The target is the 4Fe-4S binding protein of Candidatus Bathyarchaeota archaeon.

Target sequence: MRFKLTFPKELADKPVFSEAILRFHRPFNIIEADVDAEKGVIVASTDLPEDDVMELVKFFEERGVRVELLAKLLEVDLEKCISCGACVSLCPVEAISIARDWSVVFDEEKCVACGLCVNACPVRALKLSIH

Starting binder sequence: RIWRFRIADDAYVYIYEEDDGVTYLAELYVYDDDDGGDDYVEVAQVRIRLESGSSDEEELRELFRWAIFILRDAYLSYRLQRQ

The two are predicted to dock like this:
Amino acid sequence: MRFKLTFPKELADKPVFSEAILRFHRPFNIIEADVDAEKGVIVASTDLPEDDVMELVKFFEERGVRVELLAKLLEVDLEKCISCGACVSLCPVEAISIARDWSVVFDEEKCVACGLCVNACPVRALKLSIH
Amino acid sequence: RIWRFRIADDAYVYIYEEDDGVTYLAELYVYDDDDGGDDYVEVAQVRIRLESGSSDEEELRELFRWAIFILRDAYLSYRLQRQ
């Protein structure tokens, strides 16, 4: 699950993100981050169950951090997919595999959003989310 | 220009200026010998943006500090993943 955190500059010296990592005992992968004089923005992913997502949101919001839940980075249309494996072979970080039921499995934590798989798909079953 | 900061025995941050002169990229490298590897791997990055027309060295220093704080959190998350 992916989410966007916006930290106002007043939180620049506060360990809010570290406290979240320690509180939930889960890895939080930082996908991208930007800082400027007004704010810090972190896009991150976690393996936290969906039932616990509201607790995560409350944790950050209580501390002055804006939280925005994001769509998946790569979307797969299984009805269009023909299980050809072109995307699996092309992915430079090996984020894509094919399961026993021939469905495409995507590891969001490995993805670098390069778009090669989207361009390679002969049936256009893949789409990058825009944030 | 390149800056290097060691943040742990096995981790460092490189910061360098991009071609636009107002954006800097901070990259976290962590030593990783998993899977028989024996090299540093890039784990995360933070983009630092100065306001257009800013020449304040103190603003840049504060933004570097903030980026390094974020990357220390990324390092913590990376280490938690390995437990």

All structures and outcomes here are computed predictions, and none has been measured experimentally.

## Round 1: Trp66 and Gln81

The binder's helix receives phenylalanine in place of Trp66 and leucine in place of Gln81. The tryptophan lies against the target's Lys9, Ala12, Val35, Lys39 and Gly40, and the glutamine against its Pro27. Together the substitutions probably impair binding. The variant has no reliable placement on the target, and neither change can be singled out. The starting design remains the parent sequence, the best so far.

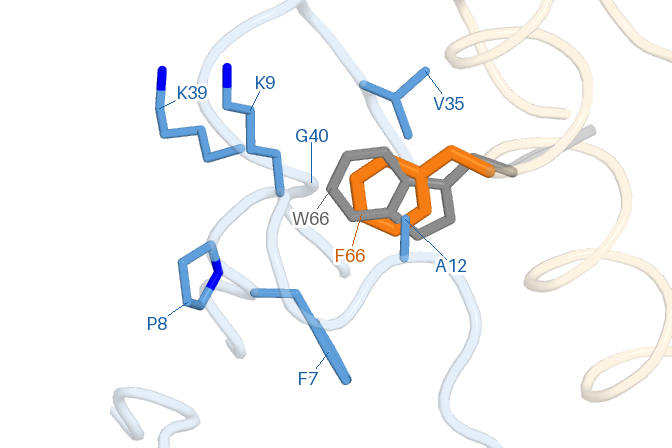
Phenylalanine in place of Trp66 near the target's Lys9, Ala12 and Val35, with the old side chain gray, the new one orange and target residues blue. In every panel, a dashed line is a polar contact in that particular model; only those that persist from model to model count as bonds in the text.

## Round 2: Phe69 and Ser77

Tyrosine goes in place of Phe69, which touches the target's Asp13, and glutamate in place of Ser77, which hydrogen-bonds to the backbone of the target's Phe28. Relative to the parent sequence, predicted binding deteriorates, and the pair is dropped. The bound arrangement is uncertain. Glutamate may be unable to reproduce serine's short-reach hydrogen bond, but its effect is not isolated.

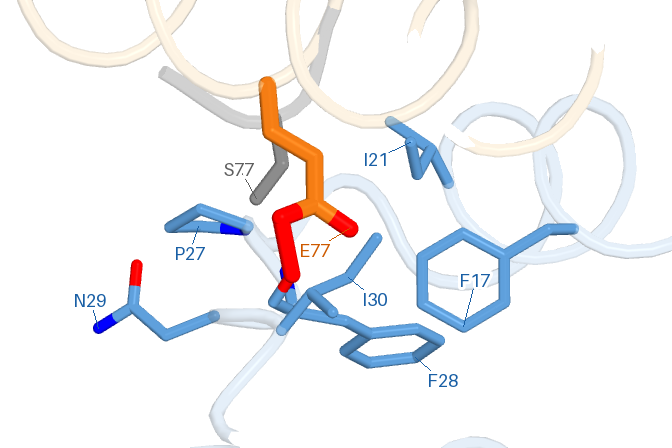
Glutamate in place of Ser77, near the target's Pro27, Phe28 and Asn29.

## Round 3: Glu59 and Leu80

The helix takes arginine in place of Glu59, which grazes the target's Ala37, and tyrosine in place of Leu80, which rests on its His25, Arg26 and Pro27. The variant is predicted to underperform the parent sequence and is set aside. Without a dependable model of the complex, the charge reversal and the bulkier ring are both suspects.

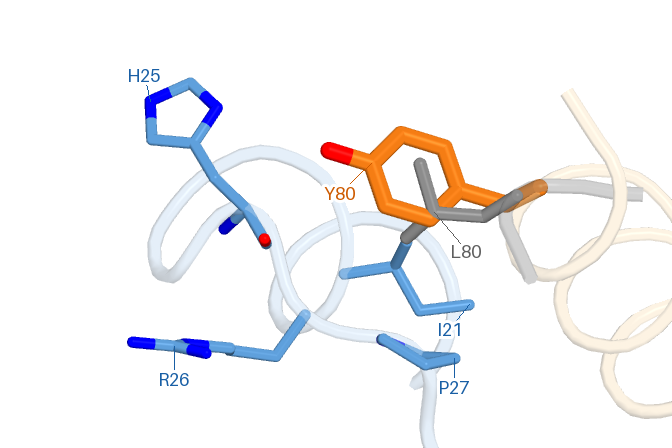
Tyrosine in place of Leu80, beside the target's His25, Arg26 and Pro27.

## Round 4: Arg61 and Ala74

Phenylalanine goes in place of Arg61, which has no lasting target contact, and glycine in place of Ala74, which meets the target's Ile30. With both present, the binder's hold is expected to tighten, and this becomes the parent sequence. Phe61 also stays clear of the target, Gly74 only brushes Ile30, and the binder's Phe69 leaves the target's Asp13. These contacts do not explain the gain.

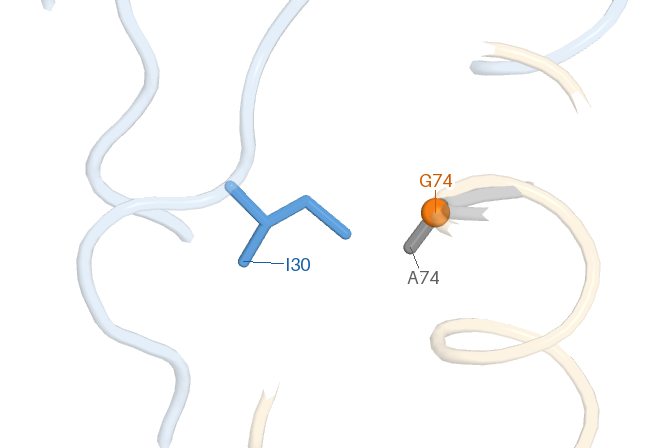
Glycine in place of Ala74, opposite the target's Ile30.

## Round 5: Asp73 and Gln81

Leucine goes in place of Asp73, which contacts the target's Phe17 and hydrogen-bonds to its Ser18, and histidine in place of Gln81, next to its Pro27. The predicted verdict is greatly reduced binding, and neither is kept. No trustworthy complex emerges. Leucine might crowd the target's helix, though histidine could also be responsible.

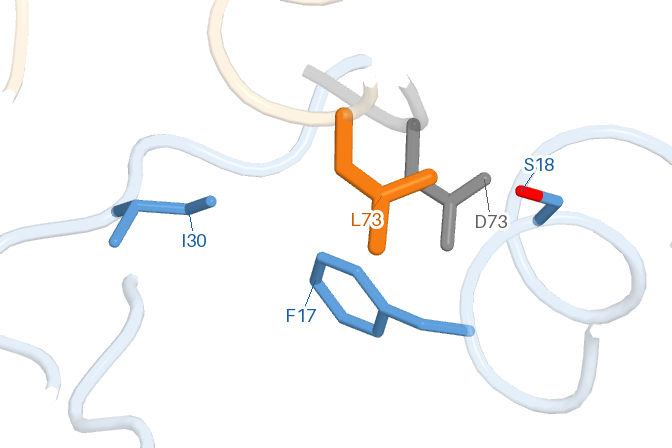
Leucine in place of Asp73, near the target's Phe17, Ser18 and Ile30.

## Round 6: Glu17 and Trp66

The binder takes arginine in place of Glu17, a strand residue without steady target contact, and phenylalanine in place of Trp66, which spans the target's patch around Ala12 and Val35. The pair probably impairs binding, so the parent sequence stands. Arg17 finds no partner. Phe66 keeps most of the patch but loses the target's Lys9, while the binder's Phe69 returns to Asp13.

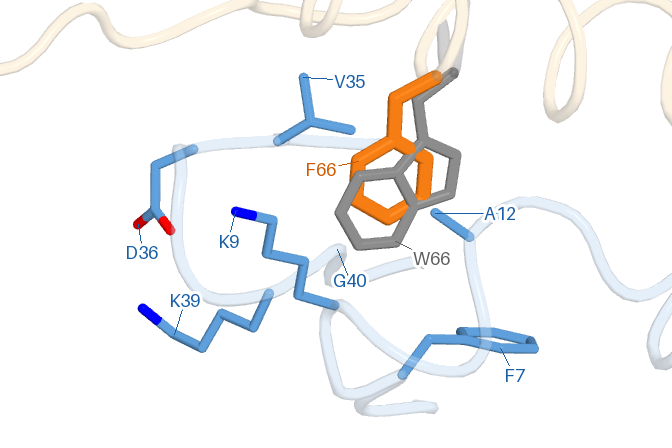
Phenylalanine in place of Trp66, among the target's Lys9, Ala12, Val35, Lys39 and Gly40.

## Round 7: Trp66

Phenylalanine in place of Trp66, on that same patch, now comes alone. Modelled binding deteriorates relative to the parent sequence, which is retained. The contacts shift as in round 6, so this substitution is sufficient for a loss. In this parent, the smaller ring may fill the site less well, although the missing Lys9 contact need not be the cause.

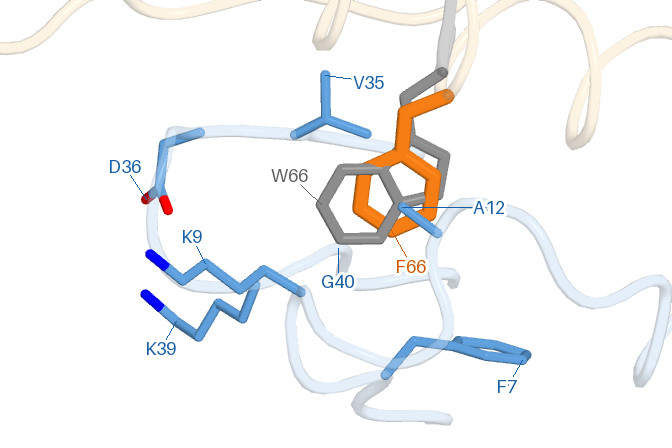
Phenylalanine alone in place of Trp66, near the target's Lys9, Ala12 and Val35.

## Round 8: Ile70 and Asp73

Glutamate goes in place of Ile70, which packs against the target's Ile42, and proline in place of Asp73, which faces its Phe17 and Ser18. The variant is predicted to fall far short of the parent sequence and is discarded. Its position on the target is unresolved. Either change could plausibly do harm, since glutamate brings charge to a nonpolar contact and proline interrupts helical hydrogen bonding.

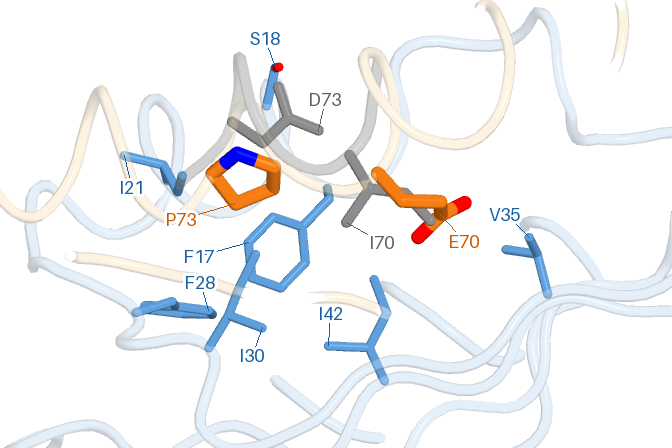
Glutamate in place of Ile70 and proline in place of Asp73, laid onto the earlier design's pose near the target's Phe17, Ser18 and Ile42.

## Round 9: Arg49

The binder's fourth strand takes threonine in place of Arg49, which forms a salt bridge with the target's Asp34 and a backbone hydrogen bond with its Val35. With threonine present, the hold is expected to stay about the same, and the parent sequence is kept. The backbone bond survives, and the binder's Arg47 takes over the salt bridge, probably compensating.

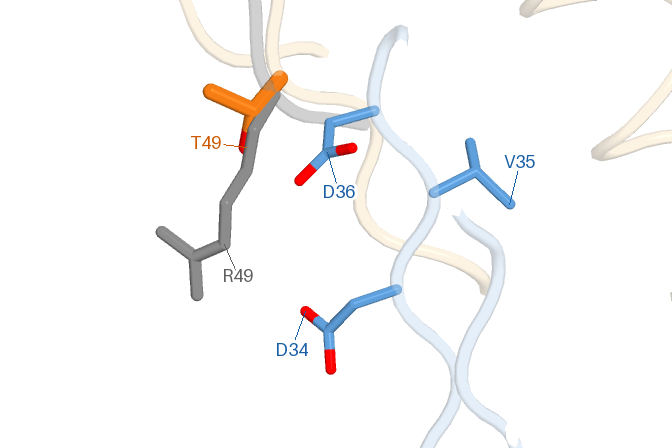
Threonine in place of Arg49, alongside the target's Asp34, Val35 and Asp36.

## Round 10: Trp66

Asparagine goes in place of Trp66, which covers the target's Lys9, Ala12, Val35, Lys39 and Gly40. The computed verdict is sharply reduced binding, and the parent sequence stands. Asn66 touches only Ala12, although the binder's Phe69 regains Asp13. This short polar side chain probably leaves too much of the patch, including Val35, uncovered in this parent.

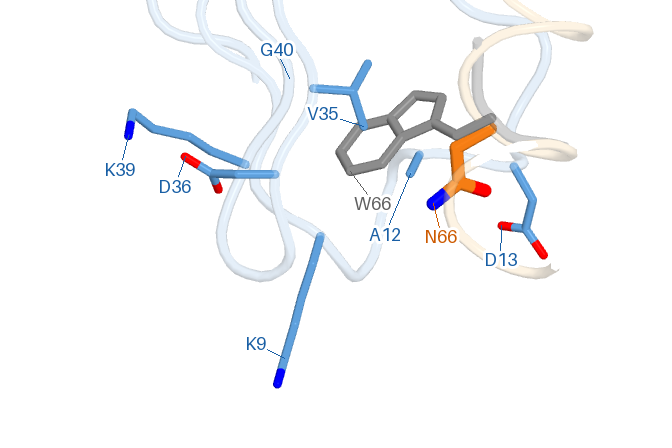
Asparagine in place of Trp66, near the target's Ala12, Val35 and Lys39.

## Round 11: Glu59 and Leu80

Proline goes in place of Glu59, at the fringe of the target's Ala37, and arginine in place of Leu80, which now rests on its Ile21 and Pro27. The pair probably impairs binding severely and is dropped. No credible bound structure results. Proline may disturb the helix, or arginine may be repelled by the target's nearby Arg26.

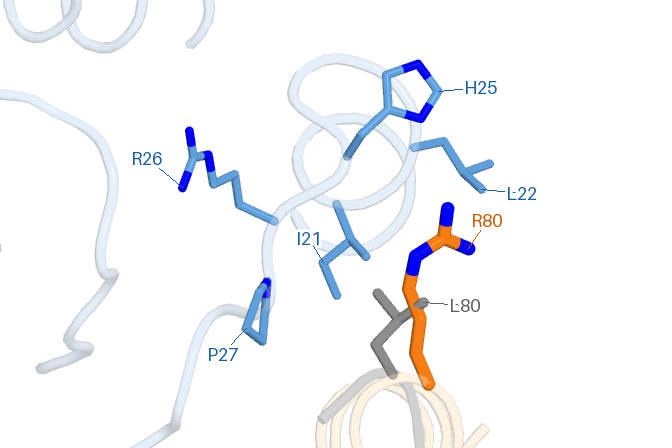
Arginine in place of Leu80, near the target's Ile21, Arg26 and Pro27.

## Round 12: Asp73

Glycine goes in place of Asp73, which contacts the target's Phe17 and hydrogen-bonds to its Ser18. Relative to the parent sequence, predicted binding improves, and glycine is carried forward. Gly73 only skims Phe17, Ser18 and Ile21, but contacts appear elsewhere: the binder's Ala44, Val46 and Phe69 meet the target's Ile30, Asp34 and Asp13, respectively. Removing a charged side chain from a largely nonpolar spot may let the surfaces settle together.

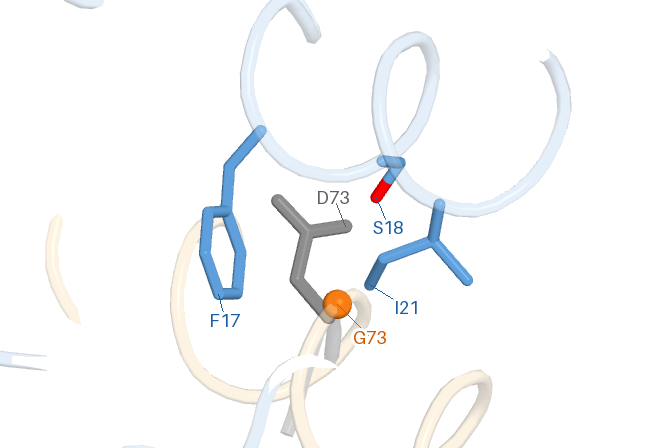
Glycine in place of Asp73, facing the target's Phe17, Ser18 and Ile21.

## Round 13: Ile48 and Ala67

Leucine goes in place of Ile48 on the fourth strand, and lysine in place of Ala67 on the helix. The isoleucine packs against the target's Val35, which the alanine just reaches. The variant is predicted to underperform the parent sequence badly and is abandoned. The complex cannot be modelled with confidence. A long charged side chain or altered branching might spoil the fit around Val35.

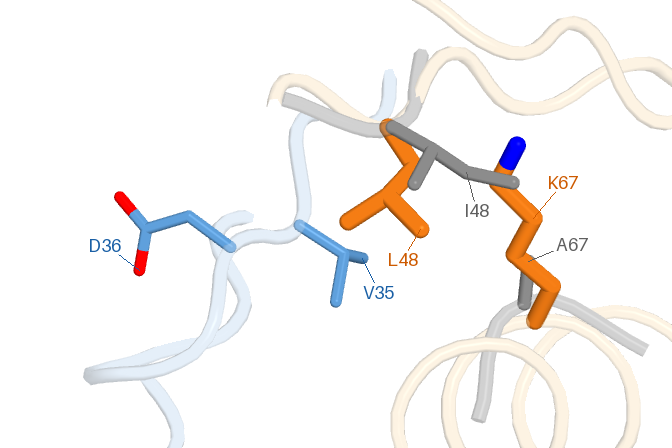
Leucine in place of Ile48 and lysine in place of Ala67, near the target's Val35 and Asp36.

## Round 14: Gln81

Arginine goes in place of Gln81, which leans on the target's Pro27. The binder's hold is expected to remain much as it was, so the parent sequence stays. Arg81 keeps Pro27 and adds a hydrogen bond to the target's Asn29. Near the helix end, competition from water may leave that bond worth little.

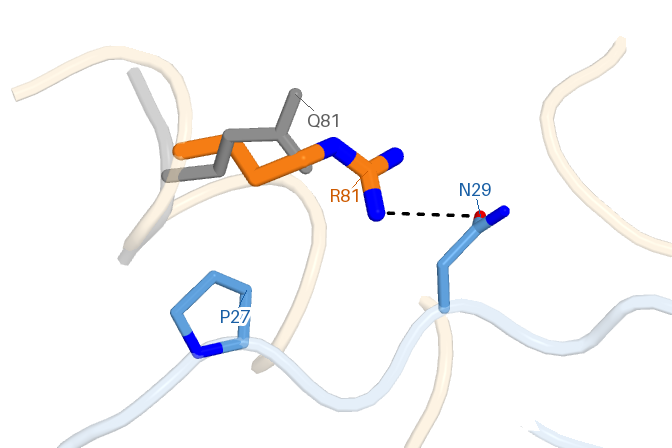
Arginine in place of Gln81, beside the target's Pro27 and Asn29.

## Round 15: Phe69

Tyrosine goes in place of Phe69, now lying along the target's Asp13, Lys14 and Pro15. The predicted verdict is essentially unchanged binding, and tyrosine is not adopted. Tyr69 touches Ala12 and Asp13 instead, suggesting that the ring's exact placement matters little.

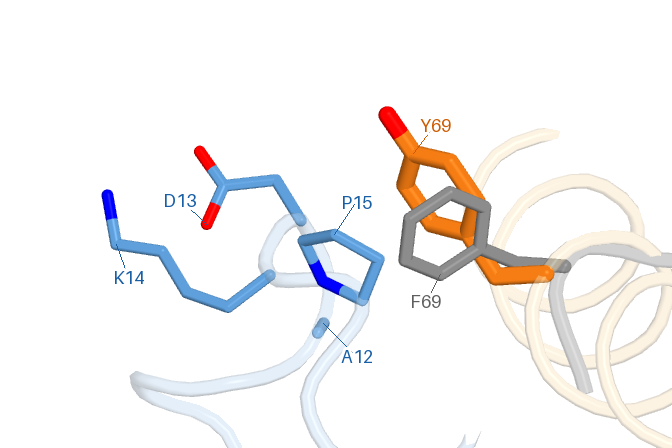
Tyrosine in place of Phe69, by the target's Ala12, Asp13, Lys14 and Pro15.

## Round 16: Trp66

Glutamine goes in place of Trp66, still seated on the target's Lys9, Ala12, Val35, Lys39 and Gly40. It probably makes little difference to binding, and tryptophan stays. Gln66 retains only Ala12 and Val35, while the binder's Val46 and Leu76 lose the target's Asp34 and Ile21, respectively. The contacts do not explain this tolerance. The parent sequence has gained Gly73 since phenylalanine and asparagine were tried, and may depend less on position 66.

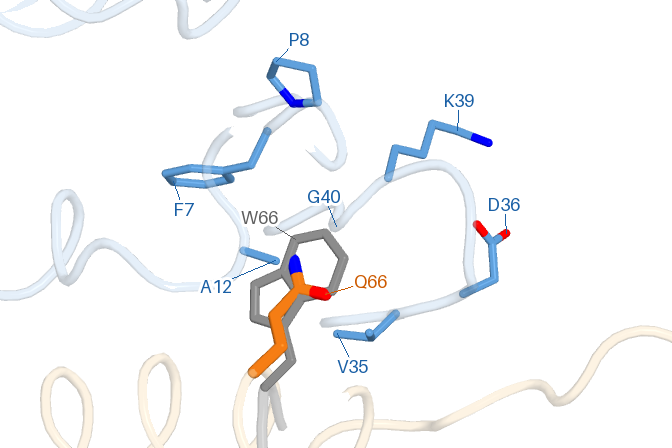
Glutamine in place of Trp66, near the target's Ala12, Val35 and Lys39.

## Round 17: Leu80

Isoleucine goes in place of Leu80, which in this parent sequence rests on the target's Arg26. Modelled binding persists about unchanged, and leucine is retained. Ile80 lightly touches Ile21, His25, Arg26 and Pro27, so a nonpolar side chain of similar size seems to serve as well.

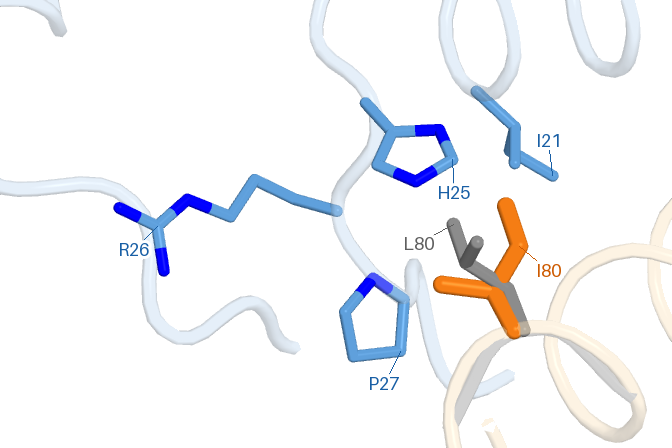
Isoleucine in place of Leu80, near the target's Ile21, His25, Arg26 and Pro27.

## Round 18: Ser77 and Gln81

Valine goes in place of Ser77, which touches the target's Pro27 and hydrogen-bonds to its Phe28 backbone, and threonine in place of Gln81, also on Pro27. The variant is predicted to perform far below the parent sequence and is dropped. Val77 packs against Ile21, Pro27 and Phe28 without the hydrogen bond, and Thr81 keeps Pro27. The binder's Trp66 gains the target's Pro8, while Ala44 loses Ile30. The missing bond is a plausible cause, though both new residues also branch close to the backbone, which helices disfavor.

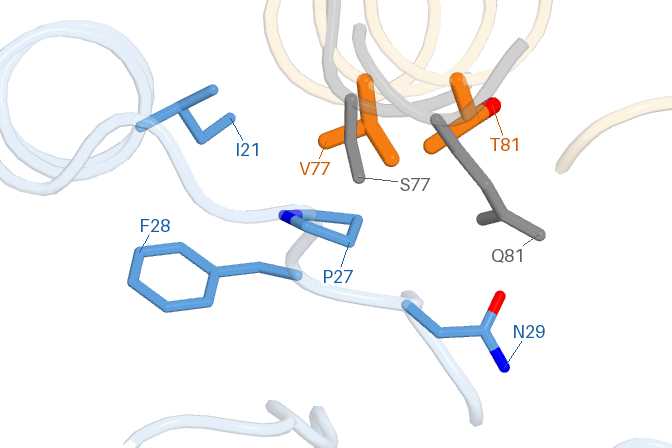
Valine in place of Ser77 and threonine in place of Gln81, near the target's Ile21, Pro27, Phe28 and Asn29.

## Round 19: Gln45 and Phe69

Arginine goes in place of Gln45, a strand residue grazing the target's Ile30 and Ala33, and asparagine in place of Phe69, which lies along its Asp13, Lys14 and Pro15. With both present, the hold is expected to tighten, and this becomes the parent sequence. Arg45 makes the same faint contacts as glutamine, and Asn69 only brushes the target's Ala12 and Ser18. The ring appears dispensable, but the contacts neither explain the gain nor assign it to either substitution.

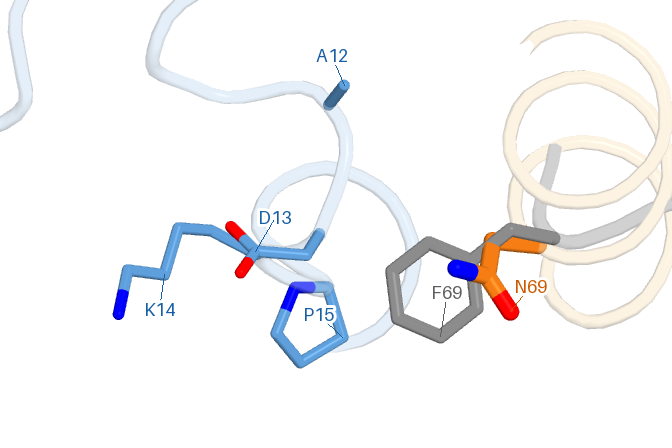
Asparagine in place of Phe69, near the target's Ala12, Asp13, Lys14 and Pro15.

## What the predictions favor

The best design overall comes from round 19 and carries Arg45, Phe61, Asn69, Gly73 and Gly74. It is predicted to bind far better than the starting design, with a confidently modelled interface.

Final binder sequence: RIWRFRIADDAYVYIYEEDDGVTYLAELYVYDDDDGGDDYVEVARVRIRLESGSSDEEELFELFRWAINILRGGYLSYRLQRQ

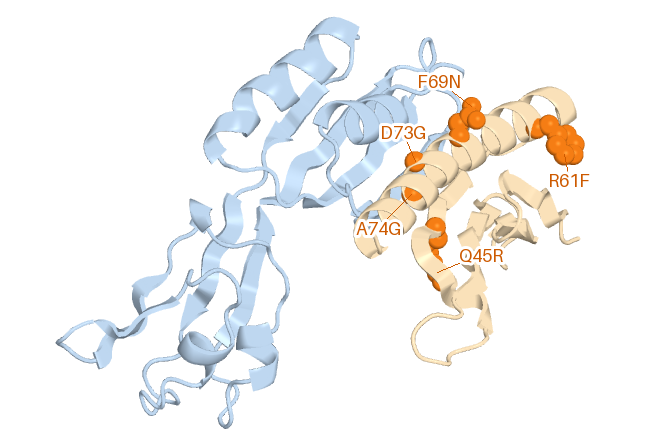
The final complex, with the target pale blue, the binder pale orange and side chains that differ from the start as orange spheres.

The predictions favor a binder that pairs a strand with the target's Ala33 to Val35 and lays a helix alongside. The binder's Arg47 and Arg49 supply backbone hydrogen bonds and salt bridges to the target's Asp34. Arg49 can give way to threonine with Arg47 present. The nonpolar Val46, Ile48 and Leu63 gather around the target's Val35, while Ala44, Ile70 and Leu76 cover its Ile30, Ile42 and the Ile21–Leu22 surface, respectively.

On the binder's helix, tryptophan is the safest choice at 66, though glutamine matches it in a parent containing Gly73. Glycine is favored at 73, where the backbone finally hydrogen-bonds to the target's Ser18. Its counterpart at 74, like Phe61, Arg45 and Asn69, is supported only as part of a pair. Position 77 appears to suit a small hydrogen-bond donor, with serine bonding to the target's Phe28 backbone and Asn29. Position 80 accepts leucine or isoleucine, 81 accepts glutamine or arginine, and 69 needs no ring.

The predictions argue against phenylalanine or asparagine at 66. On the weaker evidence of paired substitutions, they also discourage proline within the helix, charge at 67 or 70, leucine at 48 or 73, tyrosine or arginine at 80, and giving up the serine at 77.